# Editing a nanobody against an MPN domain-containing protein

The target was an MPN domain-containing protein from the Terrabacteria group, possibly a single domain of it: MSLELPKALAEAMLTHAREEHPNECCGLLAGRGTRVERLYRGRNLDQSPYTYQLDPQEQLQFFREMDATGLELVGIYHSHTQSAAYPSRTDVARAFYPDAVYVIVGLRNGAPAESTEIRAFRIRDGQITEEELVEV

The starting binder was this nanobody (VHH): QWQLVESGGGLVQAGGSLRLSCTASGFTFSDATMGWYRQTAGNEREWVAFILSDGDTEYADSVKGRFTISRDNAKNTVYLQMNSLKPEDTAVYYCAAFEPGGPIGFRYWGQGTPVTVSS

Backbone model:
């Protein structure tokens, strides 16, 4: 399976990650099946370079909008500012949405965009499977 | 294992009232935002009301002034008092819970309770 991510939304995700650096950013990807149609930028309540927690009040509003427009949760994104774009042990332990694609933006070593990468994963029962990301 | 069980649905004449209940288990009810949604056949679920953990409430414009959401944390129960019912309120009503925690909070759905408002 592959995640279909519009180029404009991939750029918005990277912009969000850079704006929040050195803290992790987070947000939601909404759409149908594996096709992303909407990006919701979240506020990381942790304000941390190591962890994230989407603001619960924003999440409530995002879910309400998704429900009203017939979109579903396709993916969850966050950035890594201190490590590669790969799920950490914490990410795996806290991956409670097995049907969502976890998208990670890597901004390793606090550096600007030169070494950025976006990778997508499914996480089920502690198992990581990389998902193909197709920019459309 | 979490569970949300709705009750109180049924058939009522226009202008009448019903009170829906939703009893929760398997998560910390007092920390959760609780809500009600409704759905008619062939349509998306429509948000009706939320009650936050601190007791603050929000309502859809279509039900403001007619519906009241409340919670009893001691009974792990959220209620929807529906007054001045109209035929367009006919739907399956779903309880929802939004539990904070982890990086992304959890949303849980009940099985739904049907409400029919006859003209």
């Amino acid at each position: 399976m592959s995640l279909e991510l519009p180029k404009a939304l991939a750029e918005a995700m990277l912009t969000h990650a850079r704006e929040e650096h050195p803290n992790e950013c987070c947000g939601l990807l909404a759409g149908r099946g594996t096709r992303v149609e909407r990006l919701y930028r979240g506020r990381n309540l942790d304000q941390s370079p190591y962890t994230y927690q989407l603001d619960p009040q924003e999440q409530l509003q995002f879910f309400r909008e998704m429900d009203a427009t017939g979109l579903e949760l396709v993916g969850i994104y966050h950035s890594h500012t201190q490590s590669a774009a790969y799920p950490s042990r914490t990410d795996v332990a806290r991956a409670f949405y097995p049907d969502a694609v976890y998208v990670i933006v890597g901004l390793r070593n606090g550096a600007p965009a030169e070494s950025t990468e976006i990778r997508a994963f499914r996480i089920r029962d502690g198992q990581i499977t990389e998902e193909e990301l197709v920019e459309v | 294992q979490w569970q949300l069980v709705e009750s109180g649905g049924g058939l009522v004449q226009a202008g009448g009232s019903l009170r829906l209940s939703c009893t929760a288990s398997g998560f910390t009810f007092s920390d959760a935002t609780m809500g009600w949604y409704r759905q008619t056949a062939g349509n998306e679920r429509e948000w009706v009301a939320f009650i936050l953990s601190d007791g603050d409430t929000e309502y859809a414009d279509s039900v403001k002034g007619r519906f009241t959401i409340s919670r009893d944390n001691a009974k792990n129960t959220v209620y929807l008092q529906m007054n001045s019912l109209k035929p367009e309120d006919t739907a399956v009503y779903y309880c929802a819970a939004f539990e904070p925690g982890g990086p992304i909070g959890f949303r849980y759905w009940g099985q739904g309770t049907p409400v029919t408002v006859s003209s």

The site combined a helical stretch of the target (P56, Q59, L60, F63, R64, D67), strand residues L28 and I76, and loop residues including Y52, Q53, L54, F96 and Y97. All structures and binding outcomes here were computed, not measured. Numbering is sequential along each chain, with no antibody scheme. Each trial edited the best design so far, called the working design.

## Trial 1: F50→P/P103→T

Following F50→P/P103→T, the target was predicted to be bound far worse than by the starting design. Binder F50 in CDR2 had rested against target L60 and R64. P103 in CDR3 had touched target Y52 and R94 and made a backbone-to-backbone hydrogen bond with L54. The variant could not be placed reliably, and neither edit could be blamed alone.

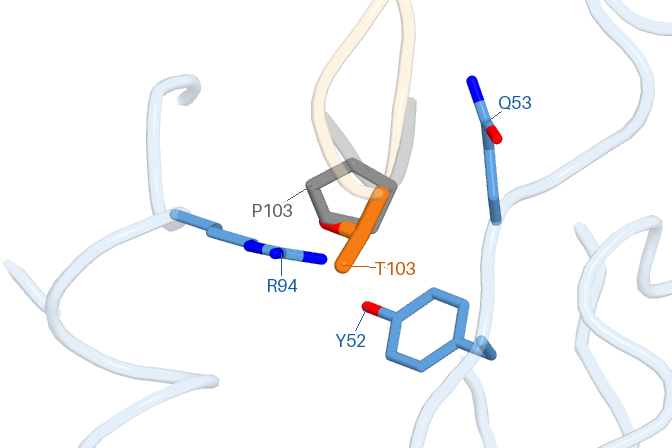
Binder P103→T with the old side chain in gray, the new one in orange, and target Y52, Q53 and R94 in blue. The close-ups each come from a single predicted structure, whose polar contacts are dashed; the description keeps to bonds found in a majority of the models.

## Trial 2: I104→V/R107→A

Modelled binding after I104→V/R107→A was much worse than that of the working design. In CDR3, I104 had nestled among target L28, Y52, L54, I76 and Y97, while R107 had leaned on target F63 and formed a salt bridge with D67. Alanine cannot supply that charge, a plausible cost, but no dependable complex emerged to show it.

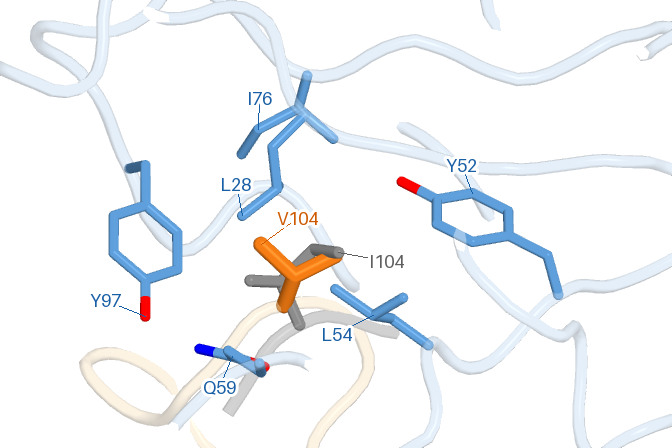
Binder I104→V with target L28, Y52, L54, I76 and Y97.

## Trial 3: P100→F

Following P100→F, predicted binding was enhanced, and the edit was kept. The CDR3 proline had only grazed target P56. Phenylalanine lay against target P56, Q59 and L60, and in this model its backbone hydrogen-bonded to Q53. The larger ring probably helped by covering helix surface that proline had left open.

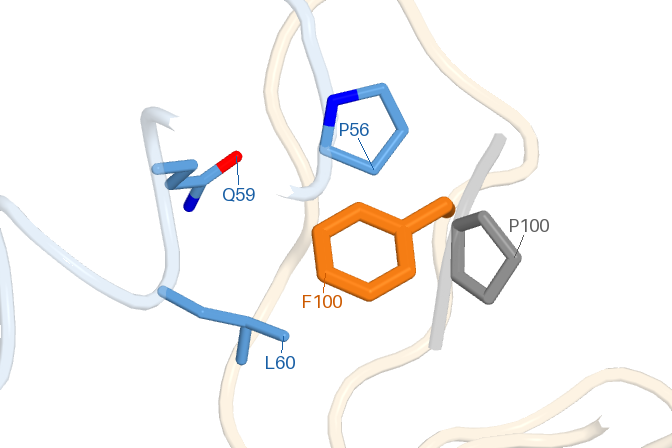
Binder P100→F beside target P56, Q59 and L60.

## Trial 4: F98→I/P103→E

Variant F98→I/P103→E showed a large loss in computed affinity. In CDR3, I98 still touched target L60 and F63. E103 kept proline's contacts and added a hydrogen bond to target Y52, but brought its negative charge close to target D91. Repulsion, a looser loop or the smaller side chain at 98 could each have contributed.

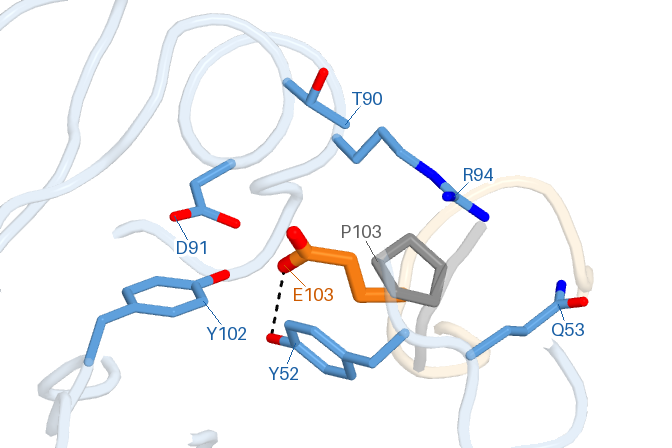
Binder P103→E near target Y52, Q53, D91 and R94.

## Trial 5: I104→V

The modelled interaction of the I104→V variant kept roughly the strength of the working design, which retained isoleucine. Valine lost target Y52 but still reached L28, L54, I76 and Y97, so a slightly smaller branched hydrophobe seemed sufficient. That pointed to R107→A as the main problem in trial 2, although that trial predated F100.

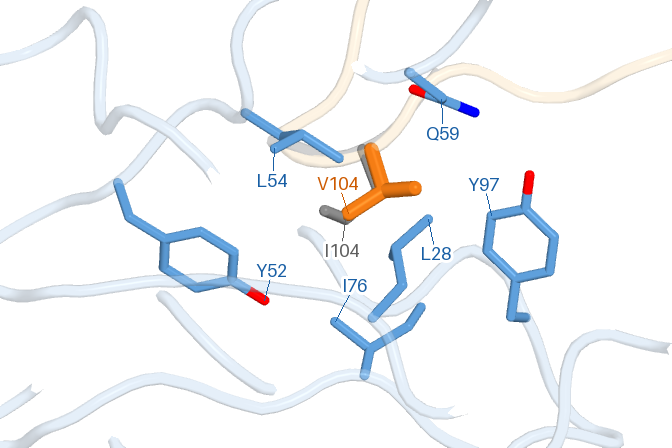
Binder I104→V among target L28, Y52, L54, I76 and Y97.

## Trial 6: I104→Y/G105→W

With I104→Y/G105→W, the target was expected to be bound far more weakly than by the working design. Binder G105 in CDR3 had used its backbone to hydrogen-bond with target Q59 and Y97, right beside I104's hydrophobic pocket. Two bulky aromatics may have overcrowded this spot, though the binding mode was too uncertain to check.

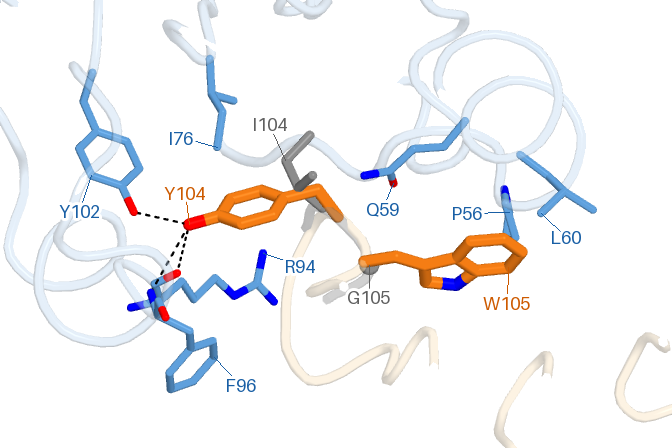
Binder I104→Y/G105→W with target P56, Q59, L60, I76, R94 and F96.

## Trial 7: I104→A/R107→K

Computed binding after I104→A/R107→K fell far below that of the working design, with no reliable placement. Alanine would fill little of the pocket around target L28, L54 and I76. Lysine kept the positive charge but might not match arginine's fit against target F63 and D67. The two effects could not be separated.

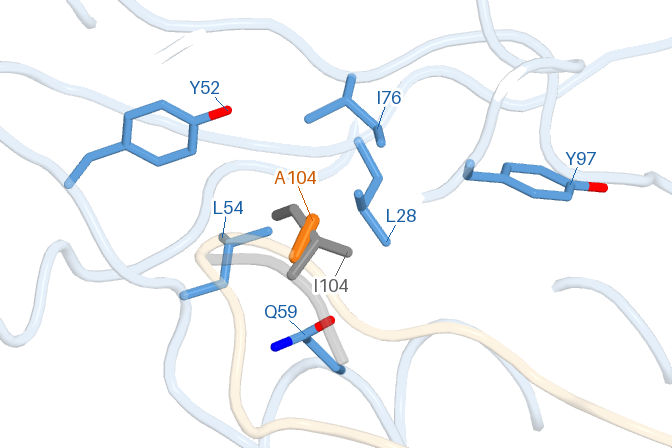
Binder I104→A with target L28, Y52, L54, I76 and Y97.

## Trial 8: I104→P

Following I104→P, predicted binding was sharply reduced, and the model settled on no convincing complex. This time position 104 alone was responsible. Since valine had been tolerated, being nonpolar was apparently not enough. Proline probably reached less deeply into the pocket or bent the backbone away from its hydrogen-bonding partners.

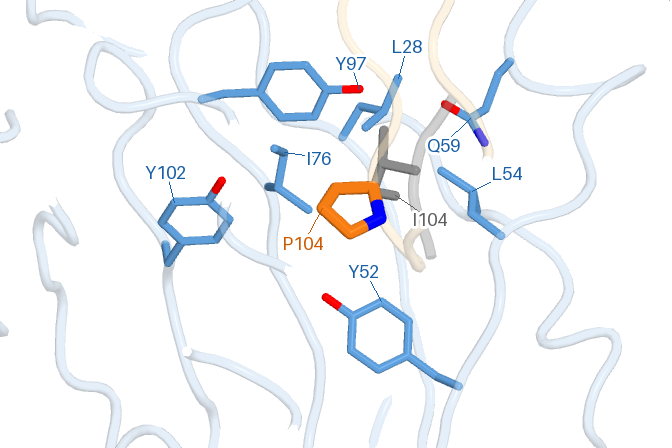
Binder I104→P among target L28, Y52, L54, I76 and Y97.

## Trial 9: L52→N/D54→G

Variant L52→N/D54→G showed a gain in predicted affinity, and both CDR2 edits joined the working design. Binder L52 had only brushed target Q57 and L60, and binder D54 had made no lasting contact. Neither replacement engaged the target steadily, so the contacts did not explain the gain or show which edit mattered.

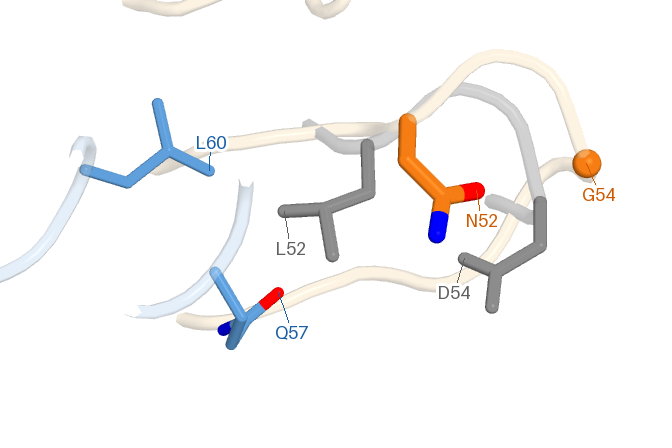
Binder L52→N/D54→G with target Q57 and L60.

## Trial 10: I104→N/G105→Q

The computed interaction of the I104→N/G105→Q variant lost a great deal of strength against the working design. With no trustworthy structure to inspect, the reasons were inferred. Asparagine would put a polar amide among target L28, L54 and I76, while glutamine might disturb the backbone bonds that glycine had made with target Q59 and Y97.

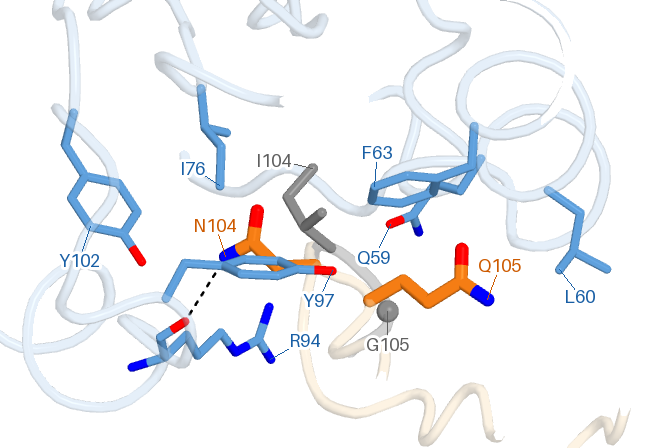
Binder I104→N/G105→Q near target Q59, L60, F63, I76 and Y97.

## Trial 11: P103→V

Following P103→V, the target was predicted to be held much less tightly than by the working design. Valine preserved the contacts with target Y52 and R94 and the backbone bond to L54. Elsewhere, binder I104 lost touch with target Y52, and binder R107 gained a backbone hydrogen bond to target Y97. These small shifts hardly explained so large a drop. Proline's ring may have been holding the loop in its bound shape.

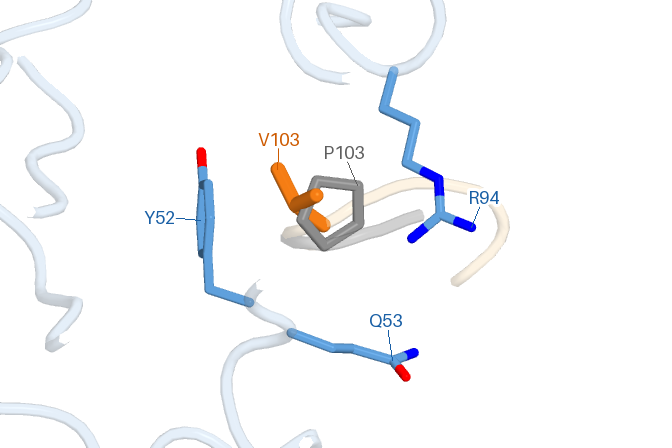
Binder P103→V beside target Y52, Q53 and R94.

## Trial 12: F100→L/G105→Y

Modelled binding after F100→L/G105→Y was far poorer than that of the working design. Binder Y105 took over the patch on target P56, Q59 and L60 that F100 had covered, while L100 lay against target Q53. Position 105 kept its backbone bond to target Q59 but lost the one to Y97. Binder P103 gained a backbone bond to target Q53, and I104 left target Y52. The loop seemed to have rearranged unfavorably, even though the helix stayed covered.

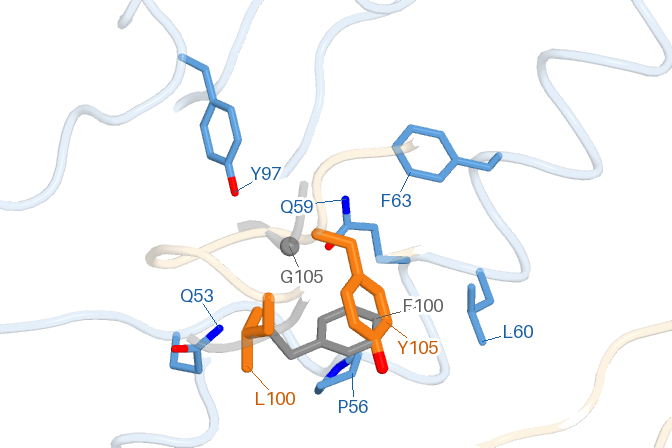
Binder F100→L/G105→Y with target Q53, P56, Q59, L60 and Y97.

## Trial 13: G102→S

Following G102→S, computed binding was reduced. Serine kept this CDR3 position's backbone hydrogen bond to target Q53 and added contact with F96, so the contacts offered no obvious cause. Glycine readily adopts backbone angles that strain other residues, which may have mattered more than the extra packing.

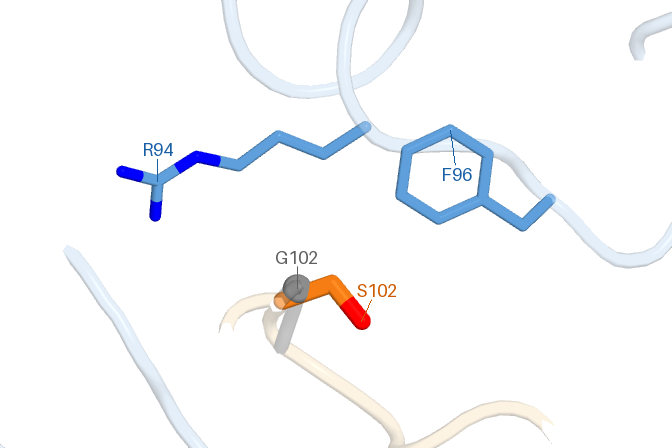
Binder G102→S near target R94 and F96.

## Trial 14: A32→L/F106→L

Variant A32→L/F106→L gave a gain in modelled affinity, and both edits were carried forward. Position 32 in CDR1 had no persistent target contact before or after. In CDR3, L106 sat against target F96 and Y97 as phenylalanine had, while binder F98 lost contact with target F63. Leucine may have fitted the aromatic pair better, or L32 may have helped indirectly, but the contacts did not settle it.

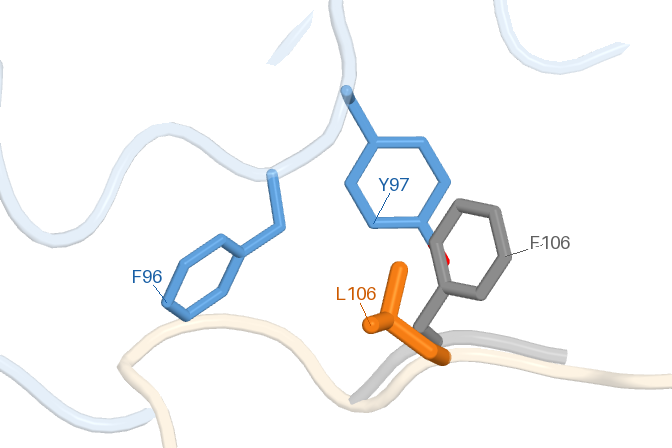
Binder F106→L beside target F96 and Y97.

## Trial 15: F100→P

The predicted interaction of the F100→P variant was much weaker than that of the working design. The restored proline touched only target P56, giving up Q59 and L60. Binder F98 picked up target P56 and Q59 without making up the difference. This reversal supported the reading of trial 3, that position 100 benefited from a ring large enough to cover the helix.

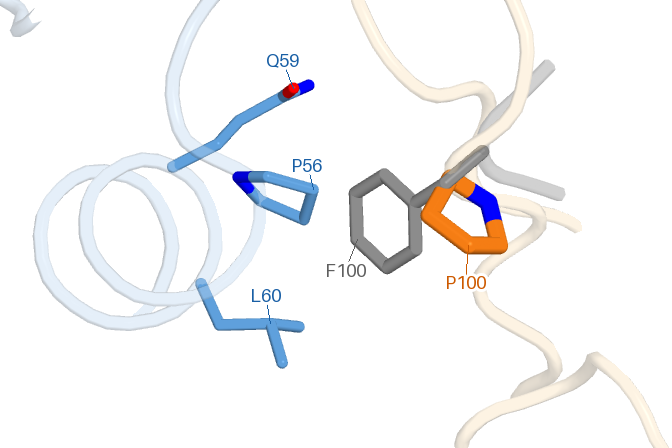
Binder F100→P with target P56, Q59 and L60.

## Trial 16: G102→Q/R107→M

With G102→Q/R107→M, the target was expected to be bound far worse than by the working design. Binder Q102 touched target F96 but lost the backbone bond to Q53. M107 stayed against target F63 but, being uncharged, gave up the salt bridge with D67. Binder F100 also slipped off target Q59. Both lost polar interactions were plausible causes.

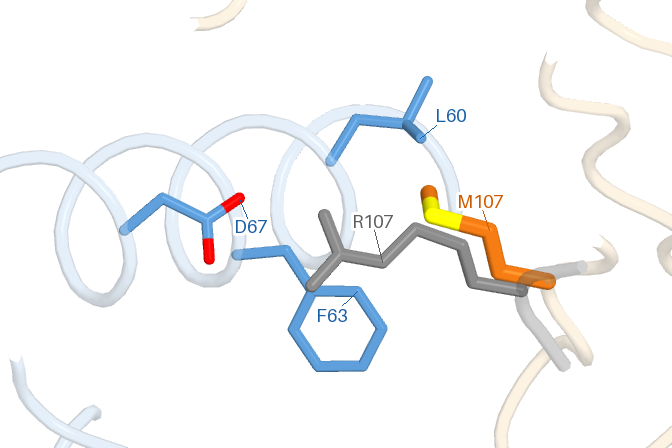
Binder R107→M near target L60, F63 and D67.

## The final design and what the target wants

The best design came from trial 14, carried A32→L/L52→N/D54→G/P100→F/F106→L, and was predicted to bind far better than the start, with a confidently modelled interface.

Its sequence was: QWQLVESGGGLVQAGGSLRLSCTASGFTFSDLTMGWYRQTAGNEREWVAFINSGGDTEYADSVKGRFTISRDNAKNTVYLQMNSLKPEDTAVYYCAAFEFGGPIGLRYWGQGTPVTVSS

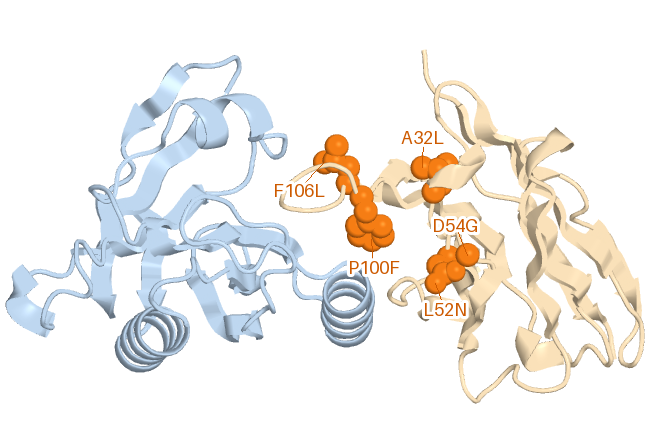
The final complex, with the target in pale blue, the binder in pale orange and side chains that differ from the start as orange spheres.

The predictions favor an interface carried mainly by CDR3. They call for phenylalanine at binder 100 to cover target P56, Q59 and L60, and a branched hydrophobe, isoleucine or valine, at 104 for the pocket around target L28, L54 and I76. They also favor binder G102, P103 and G105, which make backbone hydrogen bonds and probably set the loop's shape, and arginine at 107 opposite target D67. The evidence for 105 and 107 came only from paired edits, as did that for binder N52, G54, L32 and L106, the last lying against target F96 and Y97.

Outside CDR3, the final model placed binder T33, W47 and F50 around target L60 and R64, with binder E58 forming a salt bridge to R64, though none was tested alone.

On this evidence, avoid proline at 100 or 104 and replacements for G102 or P103. Paired edits also argue against tiny, polar or aromatic residues at 104, large side chains at 105 and a neutral residue at 107.